# Editing a nanobody against an Oceanispirochaeta RNA-binding protein

The target is an RNA-binding protein from Oceanispirochaeta, or possibly one domain of it.

Target sequence: MMNMSLLWKGVCSMSETTVQDVYLGNLSYDISDEDLYEILEQFGPVTDVNHIQKKGIAYVKFAQEEDAEMAIKSLEGVPFLGRKLIMDWAKPKKMSTRK

Starting nanobody, numbered sequentially like the target: QVQLVESGGGLVQAGGSLRLSCAASGRTYVVKIMGWFRQAPGKEREIVGAINVDTGNTYYADSVRGRVTISRDYAQNTVYLQMNSLKPEDTAVYYCAASSYVNLGYAPNEGTYRYWGQGTQVTVSS

Computed backbone of the complex, before any changes:
């Protein structure tokens, strides 16, 4: 037993070629995509920003997982326009199951 | 677009004091560290000190520690460099710089500063 569920979880984590998205929340509506790139690039290359400006959230991809991890540790709780940034790993993407 | 304008440079006698100002304008909310650098003739540009604009924490280079103070007027997006007990070797062009970096440990690294002022000359005569 043990089970097949434990095996499947392990297998899913092996297949990623891109870094998991990073979630940003509590963004002021006045923050632009260019502001996000400028704030985030101190940690390394950012390959995508999906900014849902009307909800005050964004999903960001870093080229390297280590850079994303450092960004989360460094920016969580930092104020921008009077709002403390919420920053964490995005909810896990739906995992591929083995076909 | 963050613009930085220095003021307060000039000629001062050795042992004197001078206060430099740096006014920031534009999209200043991306700026988290503001630094002062200087470049003497024939020398590399070097950090003088920096301030984290959110925490008020400061960093000072060893060569000026105890003689300079950096402060901020948050309402006016202005930082100041107060320099006391000036020496002829403090003669340099002084630059204000701004960075979106949050870790003050990077303050000496001029490559982290995206925005730079034009510089103001400070001349300390014997």
């Amino acid at each position: 037993m043990m089970n097949m569920s434990l095996l499947w979880k392990g297998v899913c984590s092996m297949s990623e070629t891109t870094v998991q998205d990073v979630y940003l929340g509590n963004l002021s509506y006045d923050i632009s995509d260019e502001d996000l790139y400028e704030i985030l690039e101190q940690f390394g290359p950012v390959t995508d920003v999906n900014h849902i400006q009307k909800k005050g959230i964004a999903y960001v991809k870093f080229a390297q997982e280590e850079d994303a991890e450092m960004a989360i540790k460094s920016l969580e709780g930092v104020p921008f326009l009077g709002r403390k940034l919420i920053m964490d790993w995005a909810k896990p993407k739906k995992m591929s199951t083995r076909k | 677009q963050v613009q930085l304008v220095e003021s307060g440079g000039g000629l001062v006698q050795a042992g004197g004091s001078l206060r430099l100002s740096c006014a920031a304008s534009g999209r200043t909310y991306v700026v988290k560290i503001m630094g002062w650098f200087r470049q003497a003739p024939g020398k590399e540009r070097e950090i003088v000190g920096a301030i984290n604009v959110d925490t008020g924490n400061t960093y000072y280079a060893d060569s000026v520690r105890g003689r300079v103070t950096i402060s901020r007027d948050y309402a006016q997006n202005t930082v100041y460099l107060q320099m006391n007990s000036l020496k002829p070797e403090d003669t340099a062009v002084y630059y204000c710089a701004a960075s979106s970096y949050v870790n003050l440990g990077y303050a000496p690294n001029e490559g982290t500063y995206r925005y730079w002022g034009q510089g103001t000359q400070v001349t300390v005569s014997s």

Nothing was tested at the bench, so all structures and effects on binding are predictions.

## 1. D54G

D54G, in the binder's CDR2, scores far below the starting design, which is the first incumbent. The aspartate rests against target P79, in a strand, and with glycine the model cannot place the nanobody reliably. Removing the side chain may both sacrifice that contact and loosen the loop.

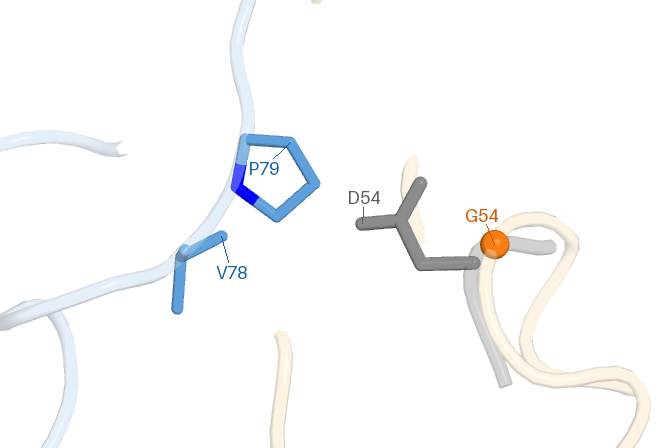
D54G overlaid on the incumbent's pose near target V78 and P79, with the old side chain gray, the new one orange and target residues blue. Each close-up shows one of several predicted models, with close polar atoms joined by dashes; the text counts only contacts that most of the models share.

## 2. D54E

D54E is computed to be strongly unfavorable. Glutamate keeps the charge and adds one methylene, yet no dependable binding mode emerges. Together with the glycine mutant, this suggests that the spot beside target P79 suits aspartate's particular size and shape, and that negative charge alone is not enough.

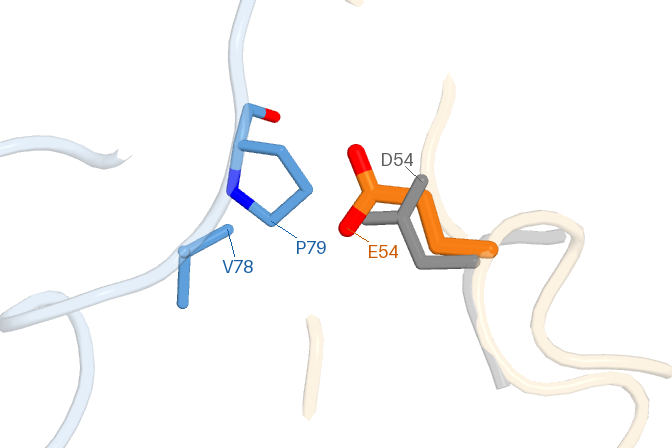
D54E superimposed on the incumbent's pose, beside target V78 and P79.

## 3. V53L

V53L, also in CDR2, scores far below the incumbent. The valine has no persistent contact with the target, so contacts do not explain why the mutant's placement becomes uncertain. One possibility is that V53 helps shape the loop that presents binder D54.

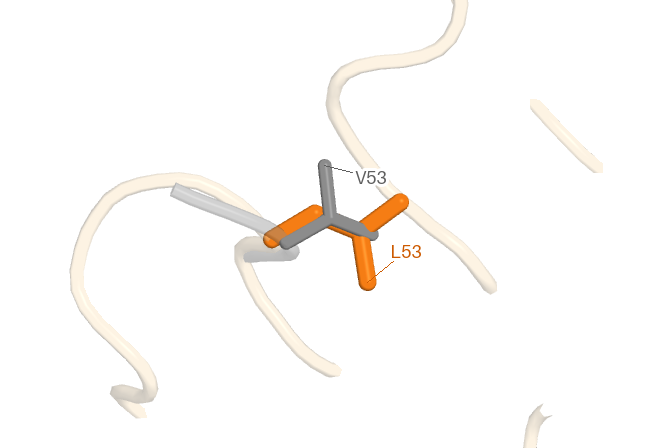
V53L overlaid on the incumbent's pose, with no target residue near enough to draw.

## 4. R114K

R114K, in CDR3, is computed to be favorable, and this mutant becomes the incumbent. Arginine lies against target E38 while forming a salt bridge with target E41. Lysine still lies against E38 but now pairs its charge with that same helix residue. The slightly shorter side chain may be better matched to the glutamate it already touches.

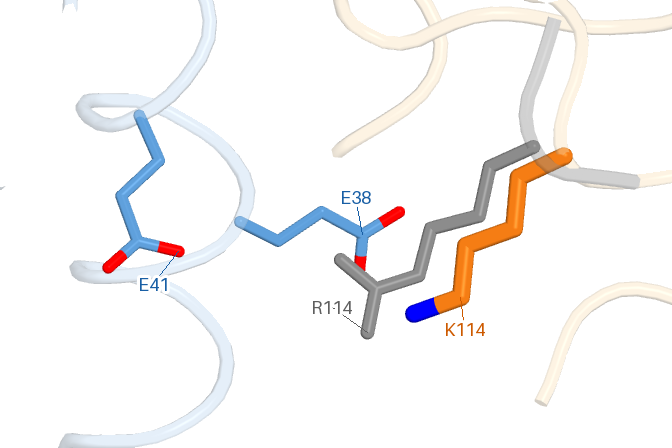
R114K with target E38 and E41.

## 5. V102W

V102W, in CDR3, scores far below the incumbent. The valine touches target L75, and its backbone hydrogen-bonds to target Q42. With tryptophan, the model finds no arrangement it can trust. The large indole ring probably overfills the space between these helix residues and could pull the backbone away from Q42.

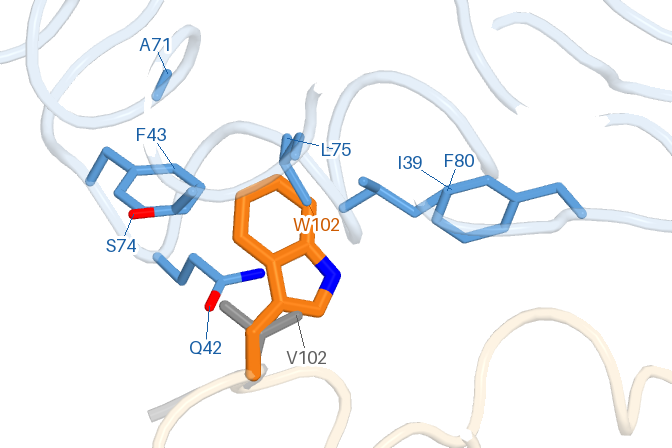
V102W laid onto the incumbent's pose, among target I39, Q42, F43, A71, S74, L75 and F80.

## 6. Y29F

Y29F, in CDR1, scores above the incumbent and is carried forward. Phenylalanine keeps the ring's contacts with target I31, D35 and L81, giving up the hydrogen bond to D35. Nearby, binder R27 trades a salt bridge with target E38 for a hydrogen bond to the backbone of target D30. The ring appears to matter more than the hydroxyl, though the contacts leave the source of the gain unclear.

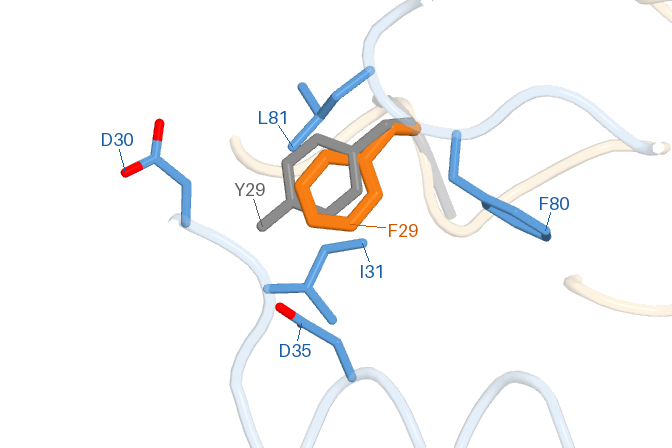
Y29F with target D30, I31, D35, F80 and L81.

## 7. R27Y + V30I + Y115N

R27Y + V30I + Y115N is computed to be highly unfavorable. In the incumbent, R27 bonds to target D30 and D35, V30 nestles against target D35, E38 and I39, and CDR3's Y115 touches and hydrogen-bonds to E38. The mutant has no reliable docking position. Losing a positive charge beside an acidic surface is a plausible cause, but the three edits cannot be separated.

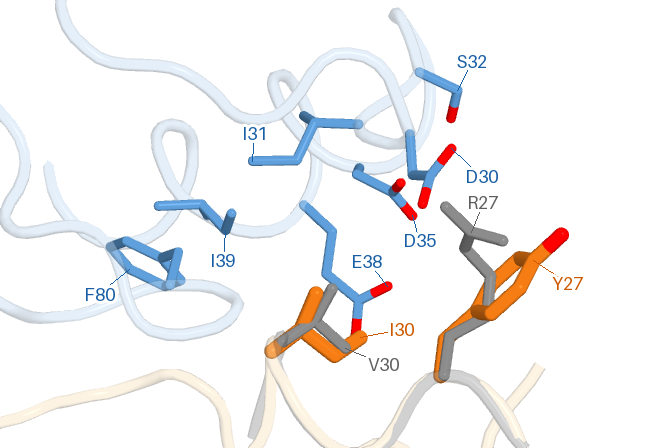
R27Y and V30I overlaid on the incumbent's pose, near target D30, I31, S32, D35, E38, I39 and F80.

## 8. K32Y + M34V + T112I

K32Y + M34V + T112I scores above the incumbent, and all three edits are kept. In CDR1, tyrosine preserves lysine's hydrogen bond to the backbone of target P79, while leaning on target V78 instead of F80. Binder F29 picks up F80, and binder S100 moves its hydrogen bond from the backbone of target E38 to the side chain.

A ring with a polar tip seems well suited to a hydrophobic strand with exposed backbone. Positions 34 (CDR1) and 112 (CDR3) have no lasting target contact before or after, but they could act indirectly, so the credit belongs to the set.

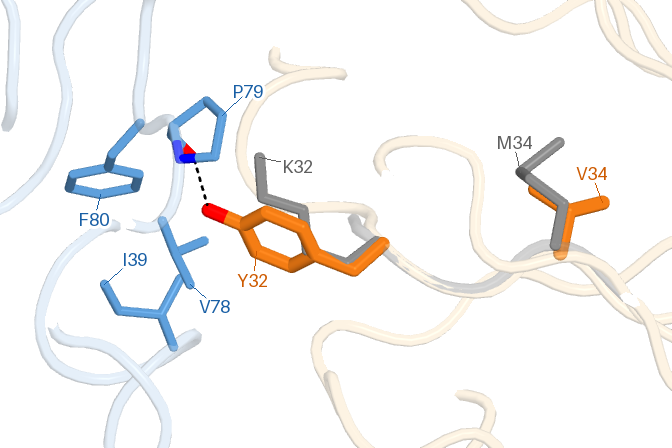
K32Y and M34V with target I39, V78, P79 and F80.

## 9. F29Y

F29Y scores about level with the incumbent, so phenylalanine stays. Tyrosine keeps the contacts with target I31, D35, F80 and L81 and restores the hydrogen bond to D35, while binder R27 swaps its bond to target D30 for the E38 salt bridge. Phenylalanine's earlier advantage does not recur in this background. The restored hydrogen bond brings no net gain, perhaps because it replaces bonds to water.

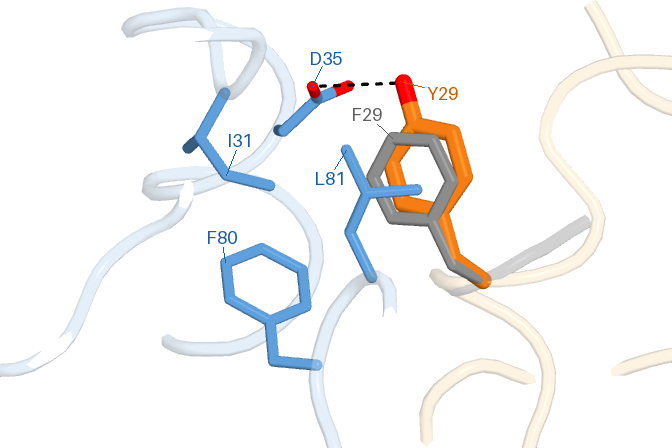
F29Y with target I31, D35, F80 and L81.

## 10. R27K + F29Q + V30T

R27K + F29Q + V30T falls far below the incumbent in score, and its modelled placement is unreliable. Lysine retains the charge that pairs with target D35, but glutamine removes the ring against target I31, F80 and L81, and threonine puts a hydroxyl near target I39. CDR1 may become too polar for this hydrophobic patch, although no single edit can be blamed.

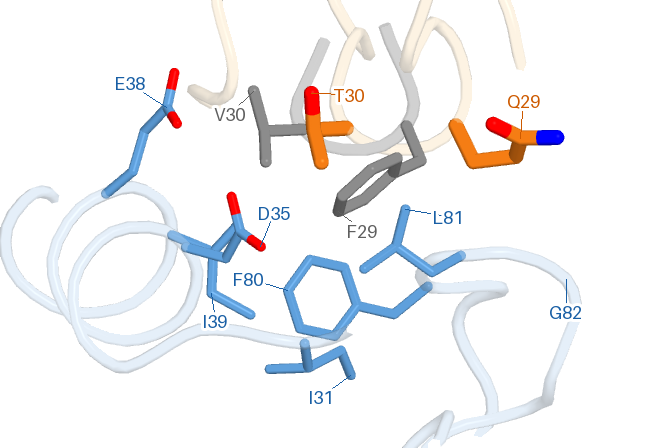
V30T and F29Q with target I31, D35, E38, I39, F80, L81 and G82.

## 11. R27L + V30Q + Y115T

R27L + V30Q + Y115T is computed to be very unfavorable. The model cannot settle on a complex. Leucine cannot replace arginine's salt bridge to target D35, glutamine is longer and more polar than the valine against target I39, and threonine probably lacks tyrosine's reach to target E38. Any or all of these may contribute.

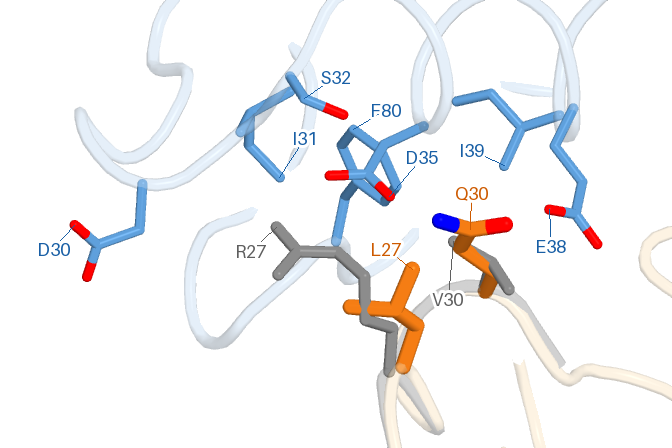
V30Q and R27L superimposed on the incumbent's pose, near target D30, I31, S32, D35, E38, I39 and F80.

## 12. R27Q + S100G + Y101F

R27Q + S100G + Y101F scores far below the incumbent. The nanobody shifts on the target. Q27 touches target E38 and holds D35 by a hydrogen bond in place of the salt bridge. In CDR3, G100 keeps the backbone bond to target Q42 but loses serine's hold on E38, and the ring at 101 moves from Q42 to target F43 and M70.

Binder Q1, V30 and Y32 gain contacts with target E38, Q42 and L75, respectively, while binder F29, V30 and D54 lose target I31, D35 and P79. The new contacts apparently cannot make up for the old ones.

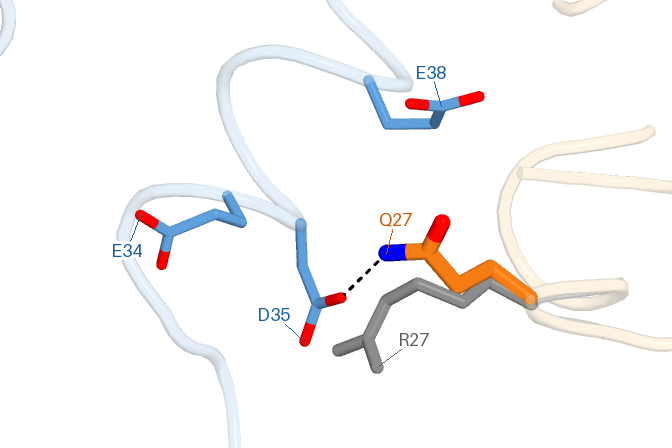
R27Q with target E34, D35 and E38, the old binder laid onto the new pose.

## 13. R27E + Y32Q + K114D

R27E + Y32Q + K114D is computed to be strongly unfavorable, and no credible pose remains. Two of the edits turn the positive partners of target D35 and E38 negative, which would be expected to replace attraction with repulsion. The third removes the ring against target V78, so charge reversal is a likely explanation but not an isolated one.

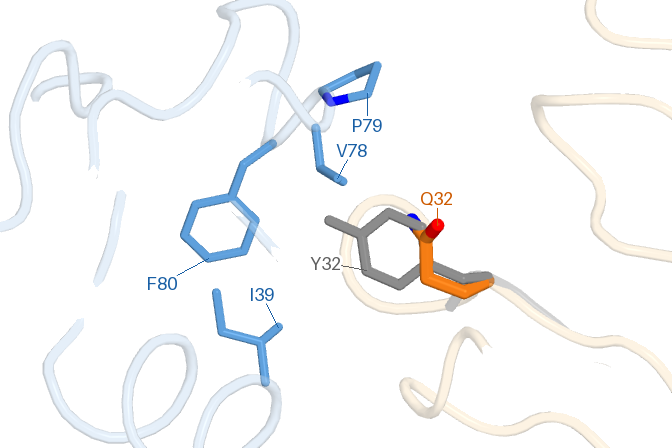
Y32Q overlaid on the incumbent's pose, near target I39, V78, P79 and F80.

## 14. V30T + Y32F + Y101L

V30T + Y32F + Y101L scores far below the incumbent. Each edit looks modest, yet together they leave the binding mode in doubt. Threonine adds polarity beside target I39, phenylalanine lacks the hydroxyl for bonding to the backbone of target P79, and leucine removes the flat ring against target Q42. Their individual costs are unknown.

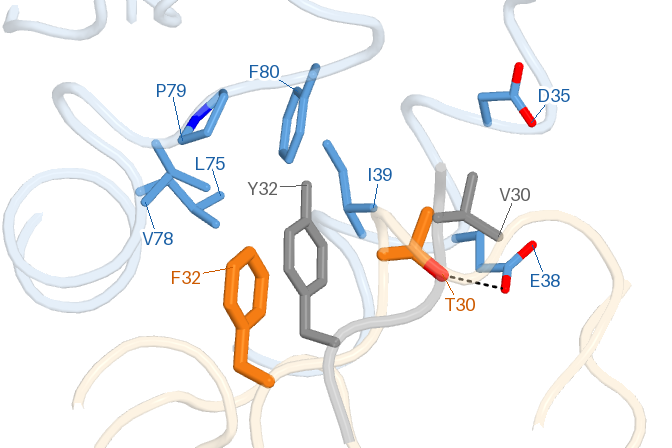
Y32F and V30T with target D35, E38, I39, L75, V78, P79 and F80.

## 15. Y32T

Y32T is computed to be unfavorable by a wide margin. The nanobody can no longer be positioned with confidence. Threonine has a hydroxyl too, but it is probably too short to cover target V78 and reach the backbone of P79. Lysine and tyrosine, which both make that hydrogen bond, are much longer.

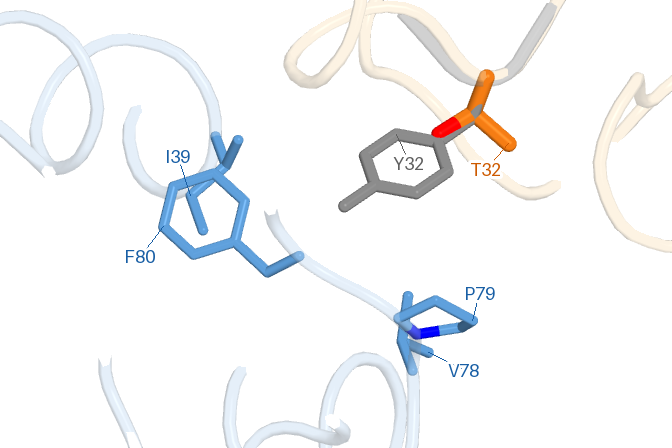
Y32T laid onto the incumbent's pose, near target I39, V78, P79 and F80.

## 16. Y101F

Y101F is computed to be roughly neutral, and the incumbent keeps its tyrosine. Either ring rests on target Q42, so the hydroxyl seems dispensable. This also suggests that the drop in mutant 12 arises from R27Q, S100G or the combination, rather than from Y101F alone.

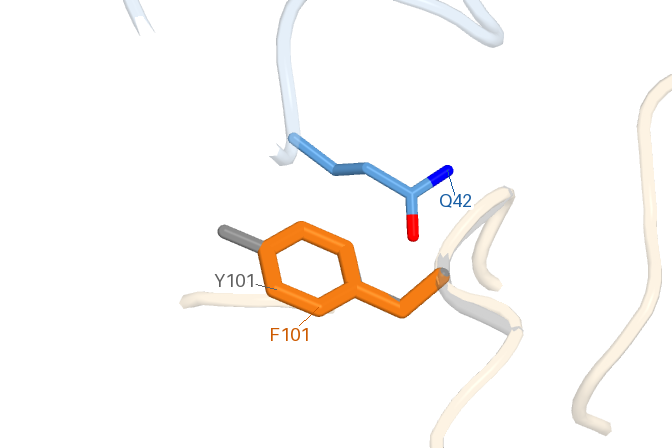
Y101F with target Q42.

## 17. F29V

F29V scores far below the incumbent. Phenylalanine spans target I31, D35, F80 and L81, whereas the valine mutant yields no trustworthy complex. Hydrophobicity alone appears insufficient: both aromatic residues serve here, and valine is probably too small to bridge the patch.

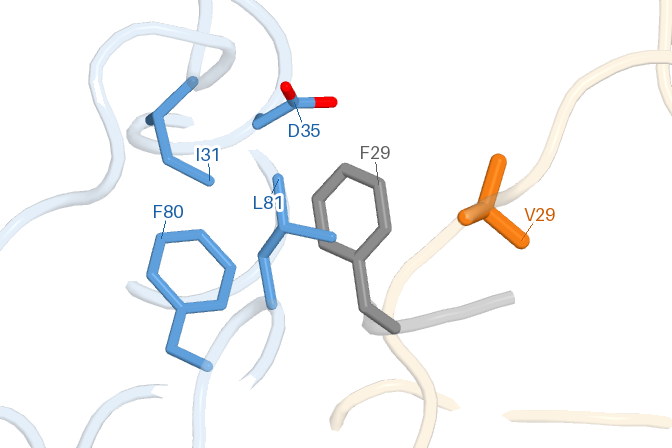
F29V overlaid on the incumbent's pose, near target I31, D35, F80 and L81.

## 18. Y101G

Y101G is computed to be highly unfavorable, leaving the pose unresolved. Glycine removes the ring that covers target Q42. It may also make CDR3 more flexible, just where the backbones of binder S100 and V102 bond to that glutamine. Set beside Y101F, this points to the ring as the useful part of the tyrosine.

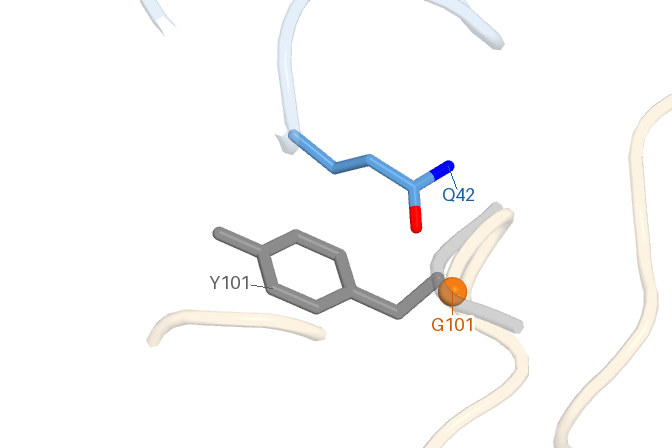
Y101G superimposed on the incumbent's pose, beside target Q42.

## 19. V30H

V30H scores far below the incumbent. Valine touches target D35, E38 and I39, but histidine retains only E38. Binder Y115 no longer lies against E38, and binder S100 shifts its hydrogen bond to that residue's backbone. The larger, more polar ring seems to fit poorly against the helix and to disturb the neighboring CDR3 contacts.

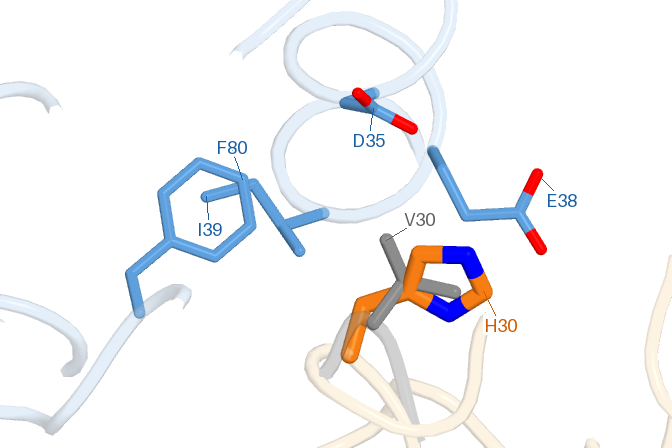
V30H with target D35, E38, I39 and F80.

## The resulting design

The best design overall is mutant 8, which carries Y29F + K32Y + M34V + T112I + R114K. It scores far above the starting nanobody, and its interface is predicted with confidence.

Its sequence: QVQLVESGGGLVQAGGSLRLSCAASGRTFVVYIVGWFRQAPGKEREIVGAINVDTGNTYYADSVRGRVTISRDYAQNTVYLQMNSLKPEDTAVYYCAASSYVNLGYAPNEGIYKYWGQGTQVTVSS

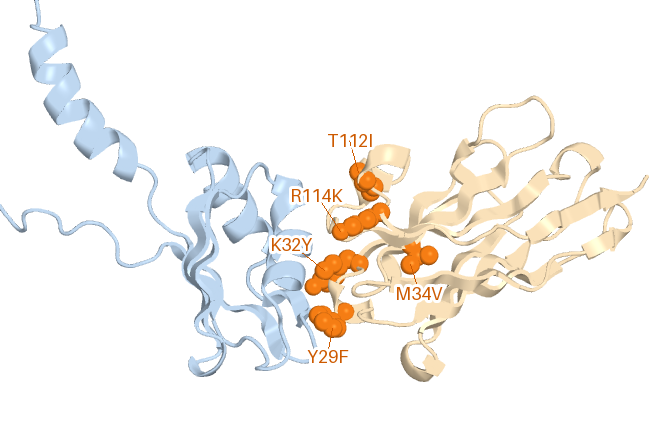
The whole final complex, with the target pale blue, the binder pale orange and the side chains that differ from the start as orange spheres.

## What this target wants from a binder

Along the target's acidic helix, the predictions favor positive charges and hydrogen-bond donors. Binder R27 pairs with target D35 and bonds to the backbone of D30, while binder K114, S100 and Y115 converge on target E38. Lysine is preferred to arginine at 114. The evidence for 27, 100 and 115 is less direct, since they change only alongside other edits.

On the hydrophobic surface, the predictions favor an aromatic ring at binder 29, either phenylalanine or tyrosine, to cover target I31, F80 and L81. A compact valine suits binder 30, against target I39. Binder 32 appears to need a long side chain with a donor at its tip, such as tyrosine, to reach the backbone of target P79, and aspartate is the preferred residue at neighboring contact position 54.

Around target Q42, they favor an aromatic ring at binder 101, backbone hydrogen bonds from 100 and 102, and a small hydrophobic side chain at 102 against target L75.

The predictions argue against shrinking the residues at 29, 32 and 101, putting bulky rings at 30 or 102, and, more tentatively, placing negative charges opposite target D35 and E38. Even conservative changes call for care in CDR2, where both V53L and D54E are computed to be strongly unfavorable.